Designing a nanobody against the hydrogenase maturation factor HypA

The site considered here on HypA, a bacterial protein that helps deliver nickel to hydrogenases, posed a problem of mixed chemistry. Its helices exposed phenylalanine and leucine side chains, with charged and polar groups close by and a short loop at one edge. A binder had to cover the hydrophobic surface without stranding those polar groups away from water. All structures and outcomes described here came from computer modelling and remain predictions, unverified by experiment.

Target sequence: MHEFSISSEIVRTVLDTVEKNNGKKVLSIQLEIGELTLFNIEQVTFLIHELFKGSVAEDAEVKIKTIKARIHCKACGYKGGIRSEREDPFKHFALQTCPQCNSFQNKVEKGRECILKRIQVVR

Starting nanobody sequence: QVQLVESGGGLVQAGGSLRLSCAASGSTFSNLNMGWYRQAPGKQRDFLAVIFTSGRTYYADSVKGRFTISRDNAKNTAYLQMNSLKVEDTAVYYCAAWDVLNPDPLYWGQGTQVTVSS

This is the structural model for those sequences.
Amino acid sequence: MHEFSISSEIVRTVLDTVEKNNGKKVLSIQLEIGELTLFNIEQVTFLIHELFKGSVAEDAEVKIKTIKARIHCKACGYKGGIRSEREDPFKHFALQTCPQCNSFQNKVEKGRECILKRIQVVR
Amino acid sequence: QVQLVESGGGLVQAGGSLRLSCAASGSTFSNLNMGWYRQAPGKQRDFLAVIFTSGRTYYADSVKGRFTISRDNAKNTAYLQMNSLKVEDTAVYYCAAWDVLNPDPLYWGQGTQVTVSS
Repeated sequence: MHEFSISSEIVRTVLDTVEKNNGKKVLSIQLEIGELTLFNIEQVTFLIHELFKGSVAEDAEVKIKTIKARIHCKACGYKGGIRSEREDPFKHFALQTCPQCNSFQNKVEKGRECILKRIQVVR
Repeated sequence: QVQLVESGGGLVQAGGSLRLSCAASGSTFSNLNMGWYRQAPGKQRDFLAVIFTSGRTYYADSVKGRFTISRDNAKNTAYLQMNSLKVEDTAVYYCAAWDVLNPDPLYWGQGTQVTVSS
């Protein structure tokens, strides 16, 4: 999954929603993006702004809230966050292994979201 | 309606370079964001690069530093300069466009074959 694909989908959803509701201008949008998506928030913000240009949303503020991961390890019962960047400099282990027992048998409860929460429009 | 025609594909040795062109017609080119994708046999079509109407660019990690997208609005053409080519870059390369004033649908070219031999 690439930042460009998700940014394009968000933009399409915003513009379609605004059109269906006869909006004249988008003032802001609010997104929630889980840390396990590994999306670069600055790149997503940049891409959305570029894709909004020429539309009723070209001046919209893009607000992004990062959602912390929560996992449940089925091997040892750990419930909590993933490894920090200091504990796993390669990051790929943080997504794949339990910080307590190193098992790959983890259920992700939070942190994979990419949700358009709010669109603020002028009608 | 936008029409896109790719050219410049061919056979090249690993480490070599190619420049792809995408000529656009049927719409005001300066309103088009222009992109490149590729599809290797048995794989899904992969995003490579986009150049926005502003001239700003964005690249997939797999080609960053090796590929450069550019545009020439006077010639209604977008380009993909591909350097340091690898065998795994072998694919059909597709030009894509979307109009900022009418962003649905996304337009596609017919594709041009790039083959990188070892």

Residues are numbered consecutively along each chain, without an antibody numbering scheme. In the starting model, the binder's framework residue Phe47 and its CDR2 residue Val50 rested against target Phe4. Also in CDR2, Phe52 lay among target Phe4, Phe46, Leu47, Glu50 and Leu51, while Ser54 and Arg56 engaged Glu50 and Tyr58 hydrogen-bonded to Glu3. From CDR3, Trp98 reached target Leu51 and Pro103 reached Leu15. Each variant was made from, and compared with, the best design so far, called the current lead.

(1) Bearing the CDR2 changes Phe52Leu and Thr57Val, the binder was predicted to bind far less strongly. Binder Phe52 had spread its ring across the target's hydrophobic patch, whereas Thr57 had only grazed target Phe46. The variant could not be placed reliably on the target, so its new contacts were unknown. Leucine may have been too small to replace the flat ring, although the two changes were not separated. The starting design remained the lead.

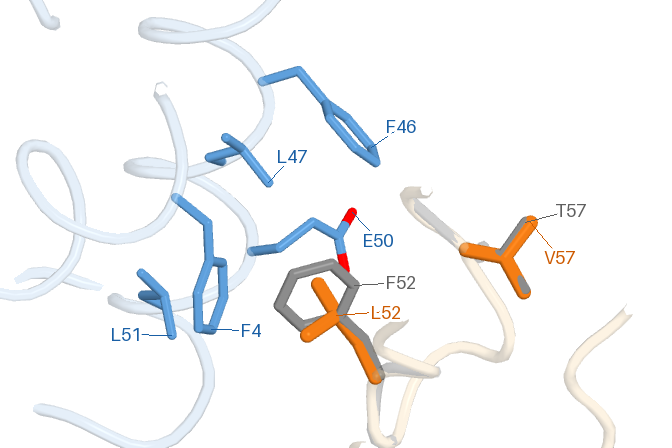
Phe52Leu and Thr57Val laid onto the earlier pose near target Phe4, Phe46, Leu47, Glu50 and Leu51, with old side chains gray, new ones orange and target residues blue. In every panel, a dashed line is a polar contact in that particular model; a bond that most other predictions lack is treated as absent in the text.

(2) With Val50Ile in CDR2 and Pro103Gly in CDR3, predicted binding stayed about where it was. Isoleucine met target Phe4 as valine had, a conservative exchange on a nonpolar surface. Glycine gave up the proline's contact with target Leu15, and binder Phe52 and Trp98 lost touch with target Phe4 and Leu51, respectively. Those contacts were perhaps dispensable, or their loss was offset. Neither change was kept.

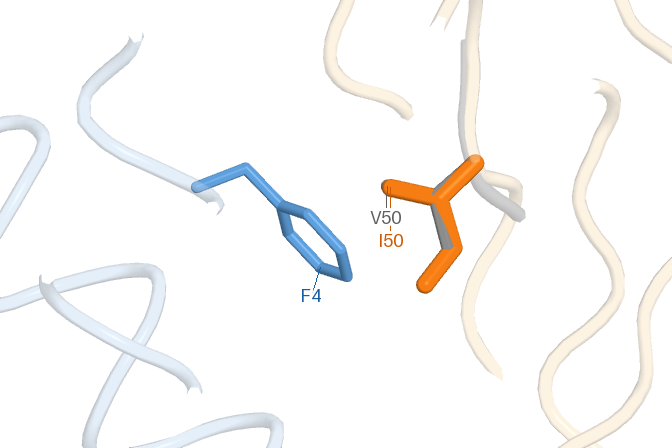
Val50Ile beside target Phe4.

(3) With Asp99Pro and Leu101Val in place in CDR3, predicted binding rose. Position 99 made no lasting target contact as either residue, but Val101 settled against target Gly54, which leucine had only brushed. Binder Pro103 now lay against target Val11 and Arg12 and formed a backbone hydrogen bond to Ser8, while Phe52 lost its contact with target Phe4 and Trp98 its contact with Leu51. Proline restricts the backbone and valine is compact, so together they may have reshaped the loop to fit the helix better. This variant became the current lead.

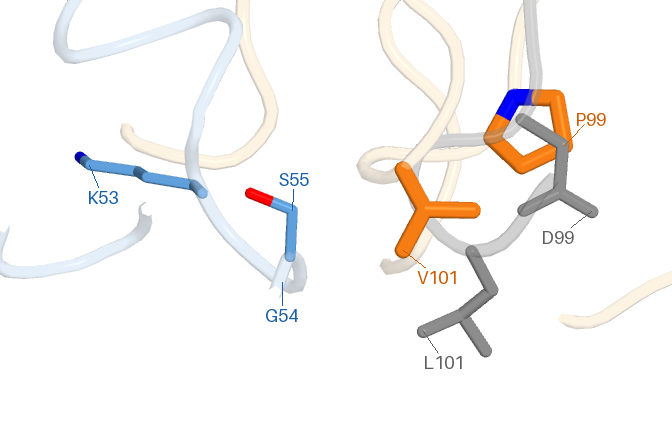
Leu101Val and Asp99Pro with target Lys53, Gly54 and Ser55.

(4) For the variant with Phe52Leu in CDR2 and Asp104Asn in CDR3, predicted affinity fell far below that of the current lead. In the lead, binder Phe52 covered target Phe46, Leu47, Glu50 and Leu51, and Asp104 formed a salt bridge with target Arg12. No dependable model of the new complex emerged. Losing the ring, or the charge that complemented the arginine, could each have contributed. The variant was discarded.

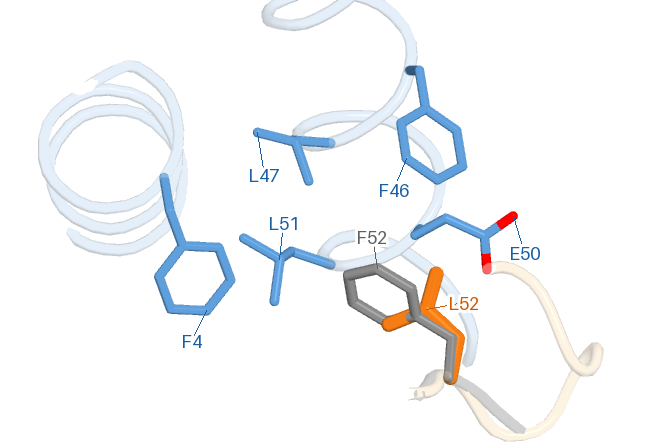
Phe52Leu laid onto the earlier pose among target Phe4, Phe46, Leu47, Glu50 and Leu51.

(5) After the CDR3 changes Val101Asp and Pro103Asn, the modelled interface was plausibly less stable. Aspartate did not keep the valine's contact with target Gly54. Asparagine left the proline's place by target Ser8, Val11 and Arg12, instead touching Leu15 and hydrogen-bonding to Glu19. Binder Phe52 regained target Phe4, but the salt bridge from binder Asp104 to Arg12 disappeared. The loop had apparently shifted along the helix to a poorer position, and the lead was retained.

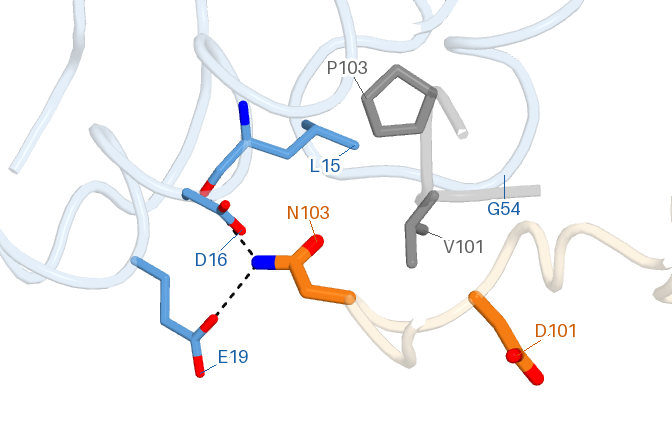
Pro103Asn and Val101Asp with target Leu15, Asp16, Glu19 and Gly54, the old binder laid onto the new pose.

(6) Once Phe52Tyr and Tyr58Met were in CDR2, predicted affinity was much lower. Binder Tyr58 had done two jobs, its ring lying against target Phe4, Gln43 and Leu47 while it hydrogen-bonded to Glu3. Methionine offered neither ring nor hydroxyl, and tyrosine at position 52 brought a hydroxyl to a largely nonpolar patch. Either might have been costly, but the binding geometry was too uncertain to tell. Both changes were dropped.

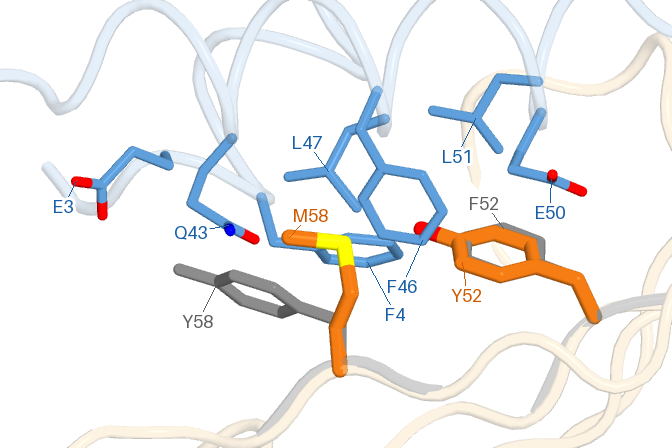
Phe52Tyr and Tyr58Met laid onto the earlier pose with target Glu3, Phe4, Gln43, Phe46, Leu47, Glu50 and Leu51.

(7) Bearing Trp98Lys and Val100Asp in CDR3, the binder was expected to hold the target much less tightly. In the lead, binder Trp98 leaned on target Phe4, and Val100 lightly touched target Leu51, Lys53 and Gly54. The variant had no trustworthy bound structure. Both changes put charges where hydrophobic side chains had been, and the cost of stripping water from them was a possible cause. The lead stood.

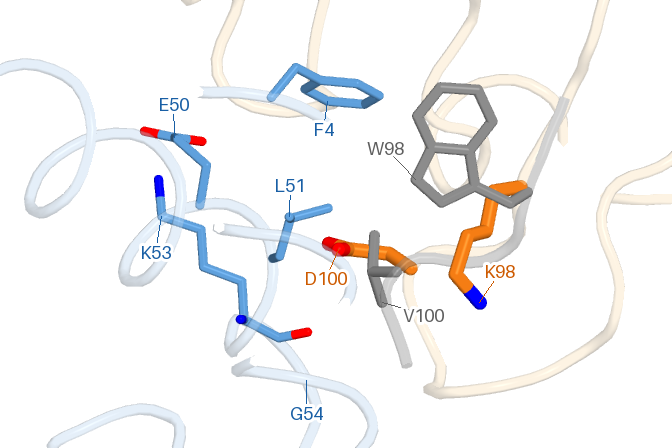
Val100Asp and Trp98Lys laid onto the earlier pose near target Phe4, Glu50, Leu51, Lys53 and Gly54.

(8) When it came to Tyr58Glu in CDR2 and Val101Ile in CDR3, predicted binding got much worse. Glutamate removed the ring that had met target Phe4 and Leu47 and would have set a negative charge near target Glu3. Isoleucine added only one carbon where valine had met target Gly54. The first change seemed the likelier cause, though this was not isolated and the model found no convincing arrangement. Neither was carried forward.

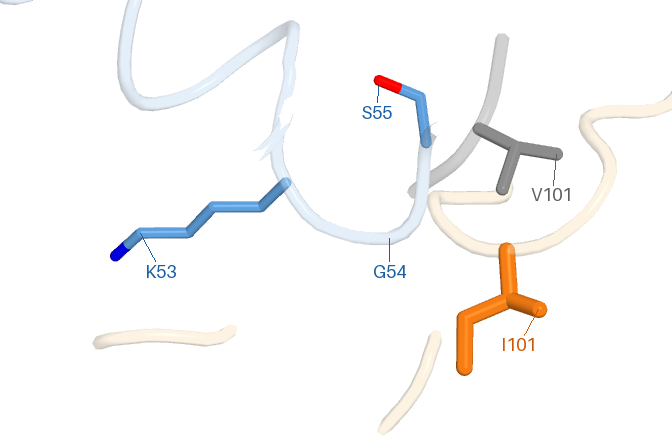
Val101Ile laid onto the earlier pose beside target Lys53, Gly54 and Ser55.

(9) With Ser54Asn and Thr57Asp in place in CDR2, predicted binding fell sharply. Asparagine preserved the serine's hydrogen bond to target Glu50, while aspartate lost the threonine's faint contact with target Phe46. Elsewhere, binder Phe52 parted from target Phe46 and binder Val101 from target Gly54. These modest losses did not fully explain so large a fall, although added negative charge near an acidic part of the target may have contributed. The lead was unchanged.

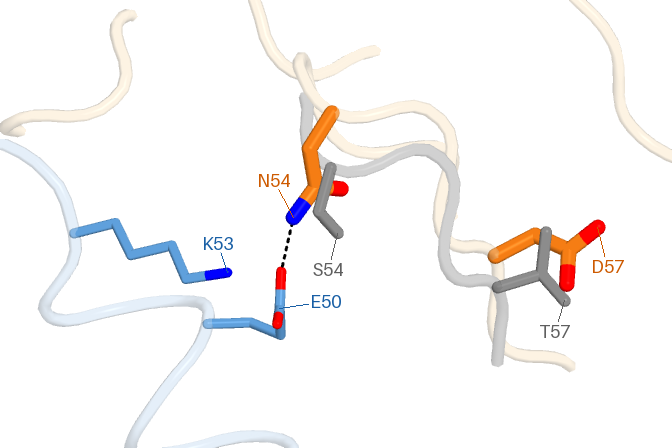
Ser54Asn and Thr57Asp with target Glu50 and Lys53.

(10) For the variant combining Phe52Leu in CDR2 with Val101Leu in CDR3, computed affinity fell steeply. Binder Phe52 had covered the hydrophobic patch and Val101 had met target Gly54, but the new contacts could not be established. Leucine at position 101 had been compatible with a bound pose in the starting design, so suspicion fell mainly on position 52, in keeping with variants 1 and 4. This variant was set aside.

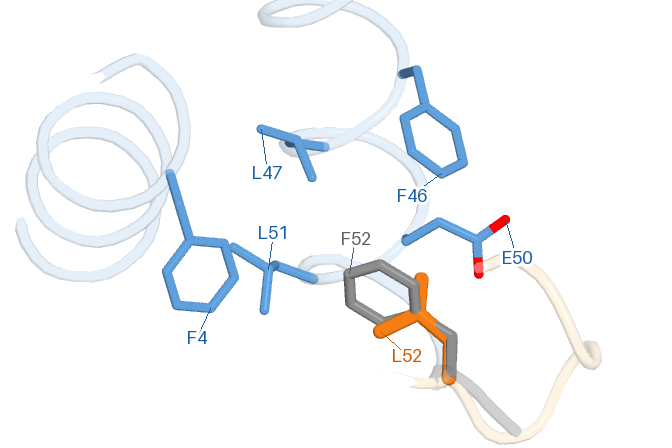
Phe52Leu laid onto the earlier pose against target Phe4, Phe46, Leu47, Glu50 and Leu51.

(11) After Asn33Trp in CDR1 and Val50Ile in CDR2, the predicted interface was plausibly far less stable. Binder Asn33 had made no persistent target contact, and Val50 had rested on target Phe4. The variant's placement was unreliable. Since isoleucine had been tolerated in variant 2, the bulky tryptophan was the more probable cause, perhaps by crowding neighbouring interface residues. The lead was kept.

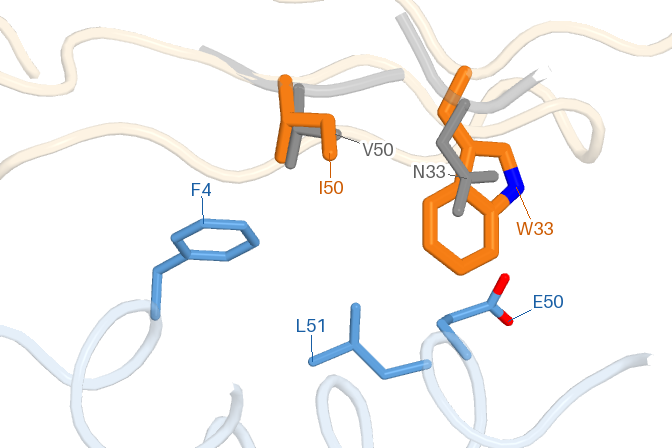
Asn33Trp and Val50Ile with target Phe4, Glu50 and Leu51.

(12) Once Phe52Tyr and Tyr58Glu were in CDR2, expected affinity was far lower. The lead's rings at these positions had together covered target Phe4, Phe46, Leu47 and Leu51, and no credible complex was obtained after the exchange. Added polarity over that surface and repulsion from target Glu3 were reasonable explanations, though their shares were unknown. The changes were not adopted.

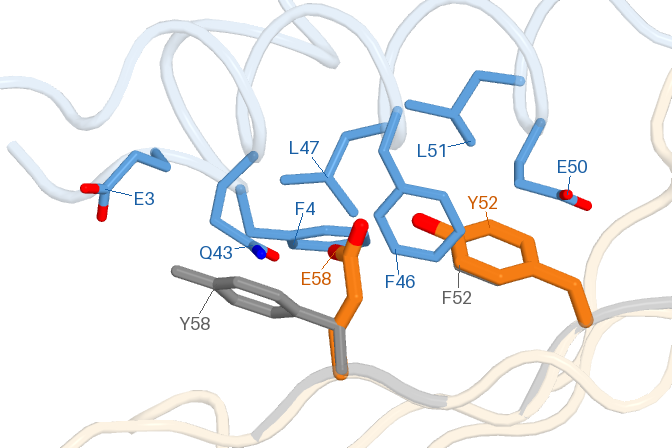
Tyr58Glu and Phe52Tyr laid onto the earlier pose with target Glu3, Phe4, Gln43, Phe46, Leu47, Glu50 and Leu51.

(13) Bearing Arg56Pro in CDR2 and Pro103Asp in CDR3, the binder was predicted to bind far more weakly. Binder Arg56 had lain against target Phe46 and paired with Glu50, while Pro103 had fitted against target Ser8, Val11 and Arg12. The model could not settle on a pose. Proline removed a complementary charge and may have distorted CDR2, and aspartate was probably a poor partner for Val11. The lead again stood.

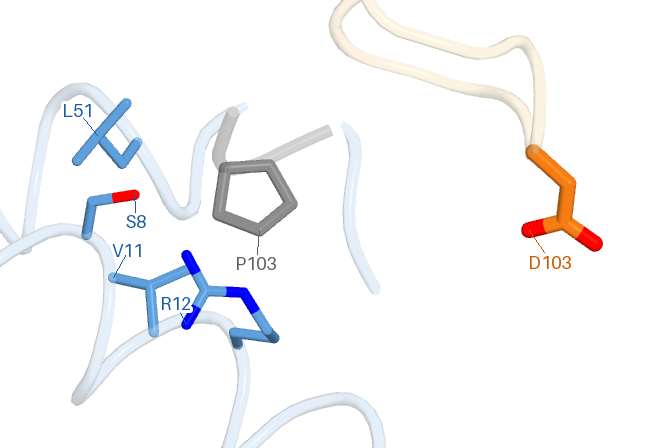
Pro103Asp laid onto the earlier pose near target Ser8, Val11, Arg12 and Leu51.

(14) When it came to Val100Pro and Val101Gly in CDR3, predicted binding got much better. Pro100 only skimmed target Lys53 and Gly54, much as valine had, and no longer reached Leu51. Gly101 exchanged the valine's contact with target Gly54 for a hydrogen bond between its own backbone and that of target Lys53. Glycine can adopt conformations closed to other residues and may have let the two main chains approach, with proline steadying the turn. The gain belonged to the pair, which gave the new lead.

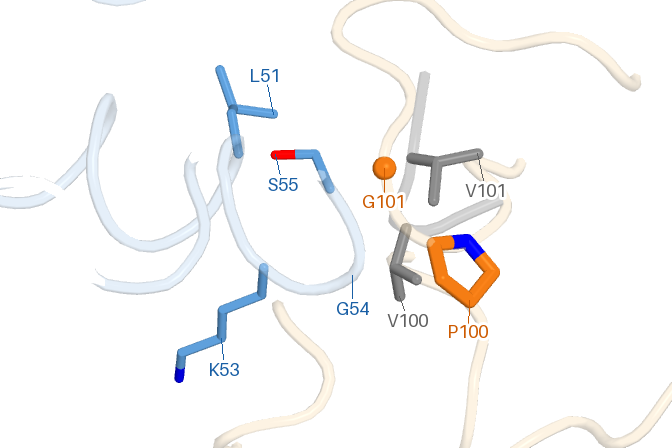
Val101Gly and Val100Pro with target Leu51, Lys53, Gly54 and Ser55.

(15) With Tyr58Arg in CDR2 and Pro103Gly in CDR3, predicted binding fell. Arginine hydrogen-bonded to target Gln43 and touched Phe46, but lacked the tyrosine's contacts with Glu3, Phe4 and Leu47. Glycine kept the backbone hydrogen bond to target Ser8 while losing the proline's fit against Val11 and Arg12. Binder Pro100 moved against target Gly54, and binder Ser54 lost its bond to target Glu50. The new contacts apparently did not repay the lost nonpolar coverage, and neither change was kept.

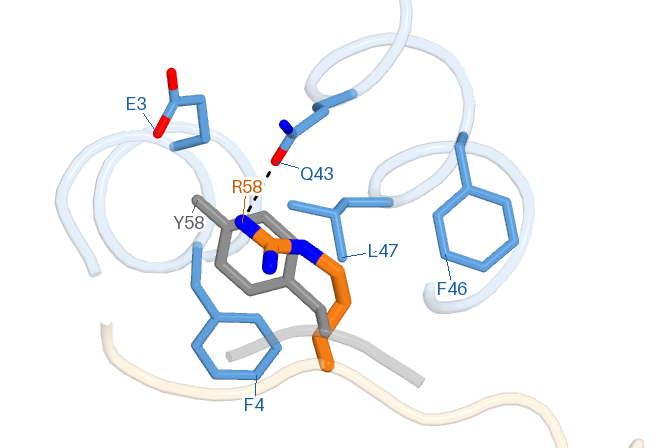
Tyr58Arg with target Glu3, Phe4, Gln43, Phe46 and Leu47.

The best design overall was variant 14, carrying Asp99Pro, Val100Pro and Leu101Gly relative to the start. It was predicted to bind far better than the starting nanobody, with a confidently modelled interface.

Final nanobody sequence: QVQLVESGGGLVQAGGSLRLSCAASGSTFSNLNMGWYRQAPGKQRDFLAVIFTSGRTYYADSVKGRFTISRDNAKNTAYLQMNSLKVEDTAVYYCAAWPPGNPDPLYWGQGTQVTVSS

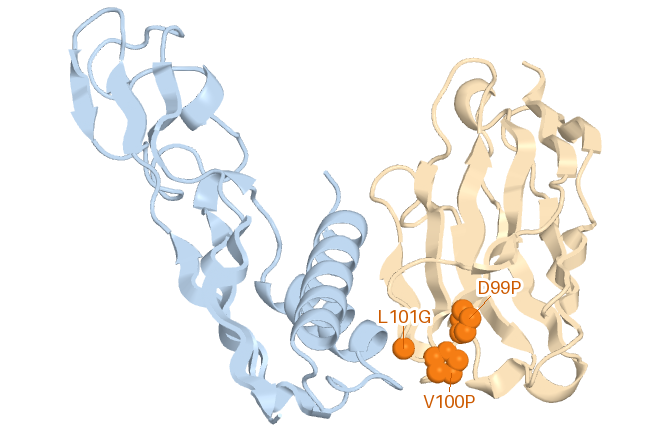
The final complex, with the target pale blue, the binder pale orange and side chains that differ from the start as orange spheres.

The predictions favored aromatic cover for the target's hydrophobic patch: binder Phe52 over target Phe46, Leu47 and Leu51, and binder Tyr58 over Phe4 and Leu47 with a hydrogen bond to Glu3. Binder Phe47, Val50 and Trp98 completed the surroundings of target Phe4. At the rim, the preferred design had a small hydrogen-bonding side chain at position 54 for target Glu50, Arg56 against Phe46, and an acidic residue at 104 for Arg12. In CDR3, the predictions favored Pro99, Pro100 and Gly101, with the glycine's backbone meeting that of target Lys53, and Pro103 against target Ser8, Val11 and Arg12.

They disfavored variants that replaced Phe52 or Tyr58, added bulk at position 33, or put new charges at positions 57, 98, 100, 101 or 103. Because every change was tested with a partner, these cautions applied most firmly to the combinations tried.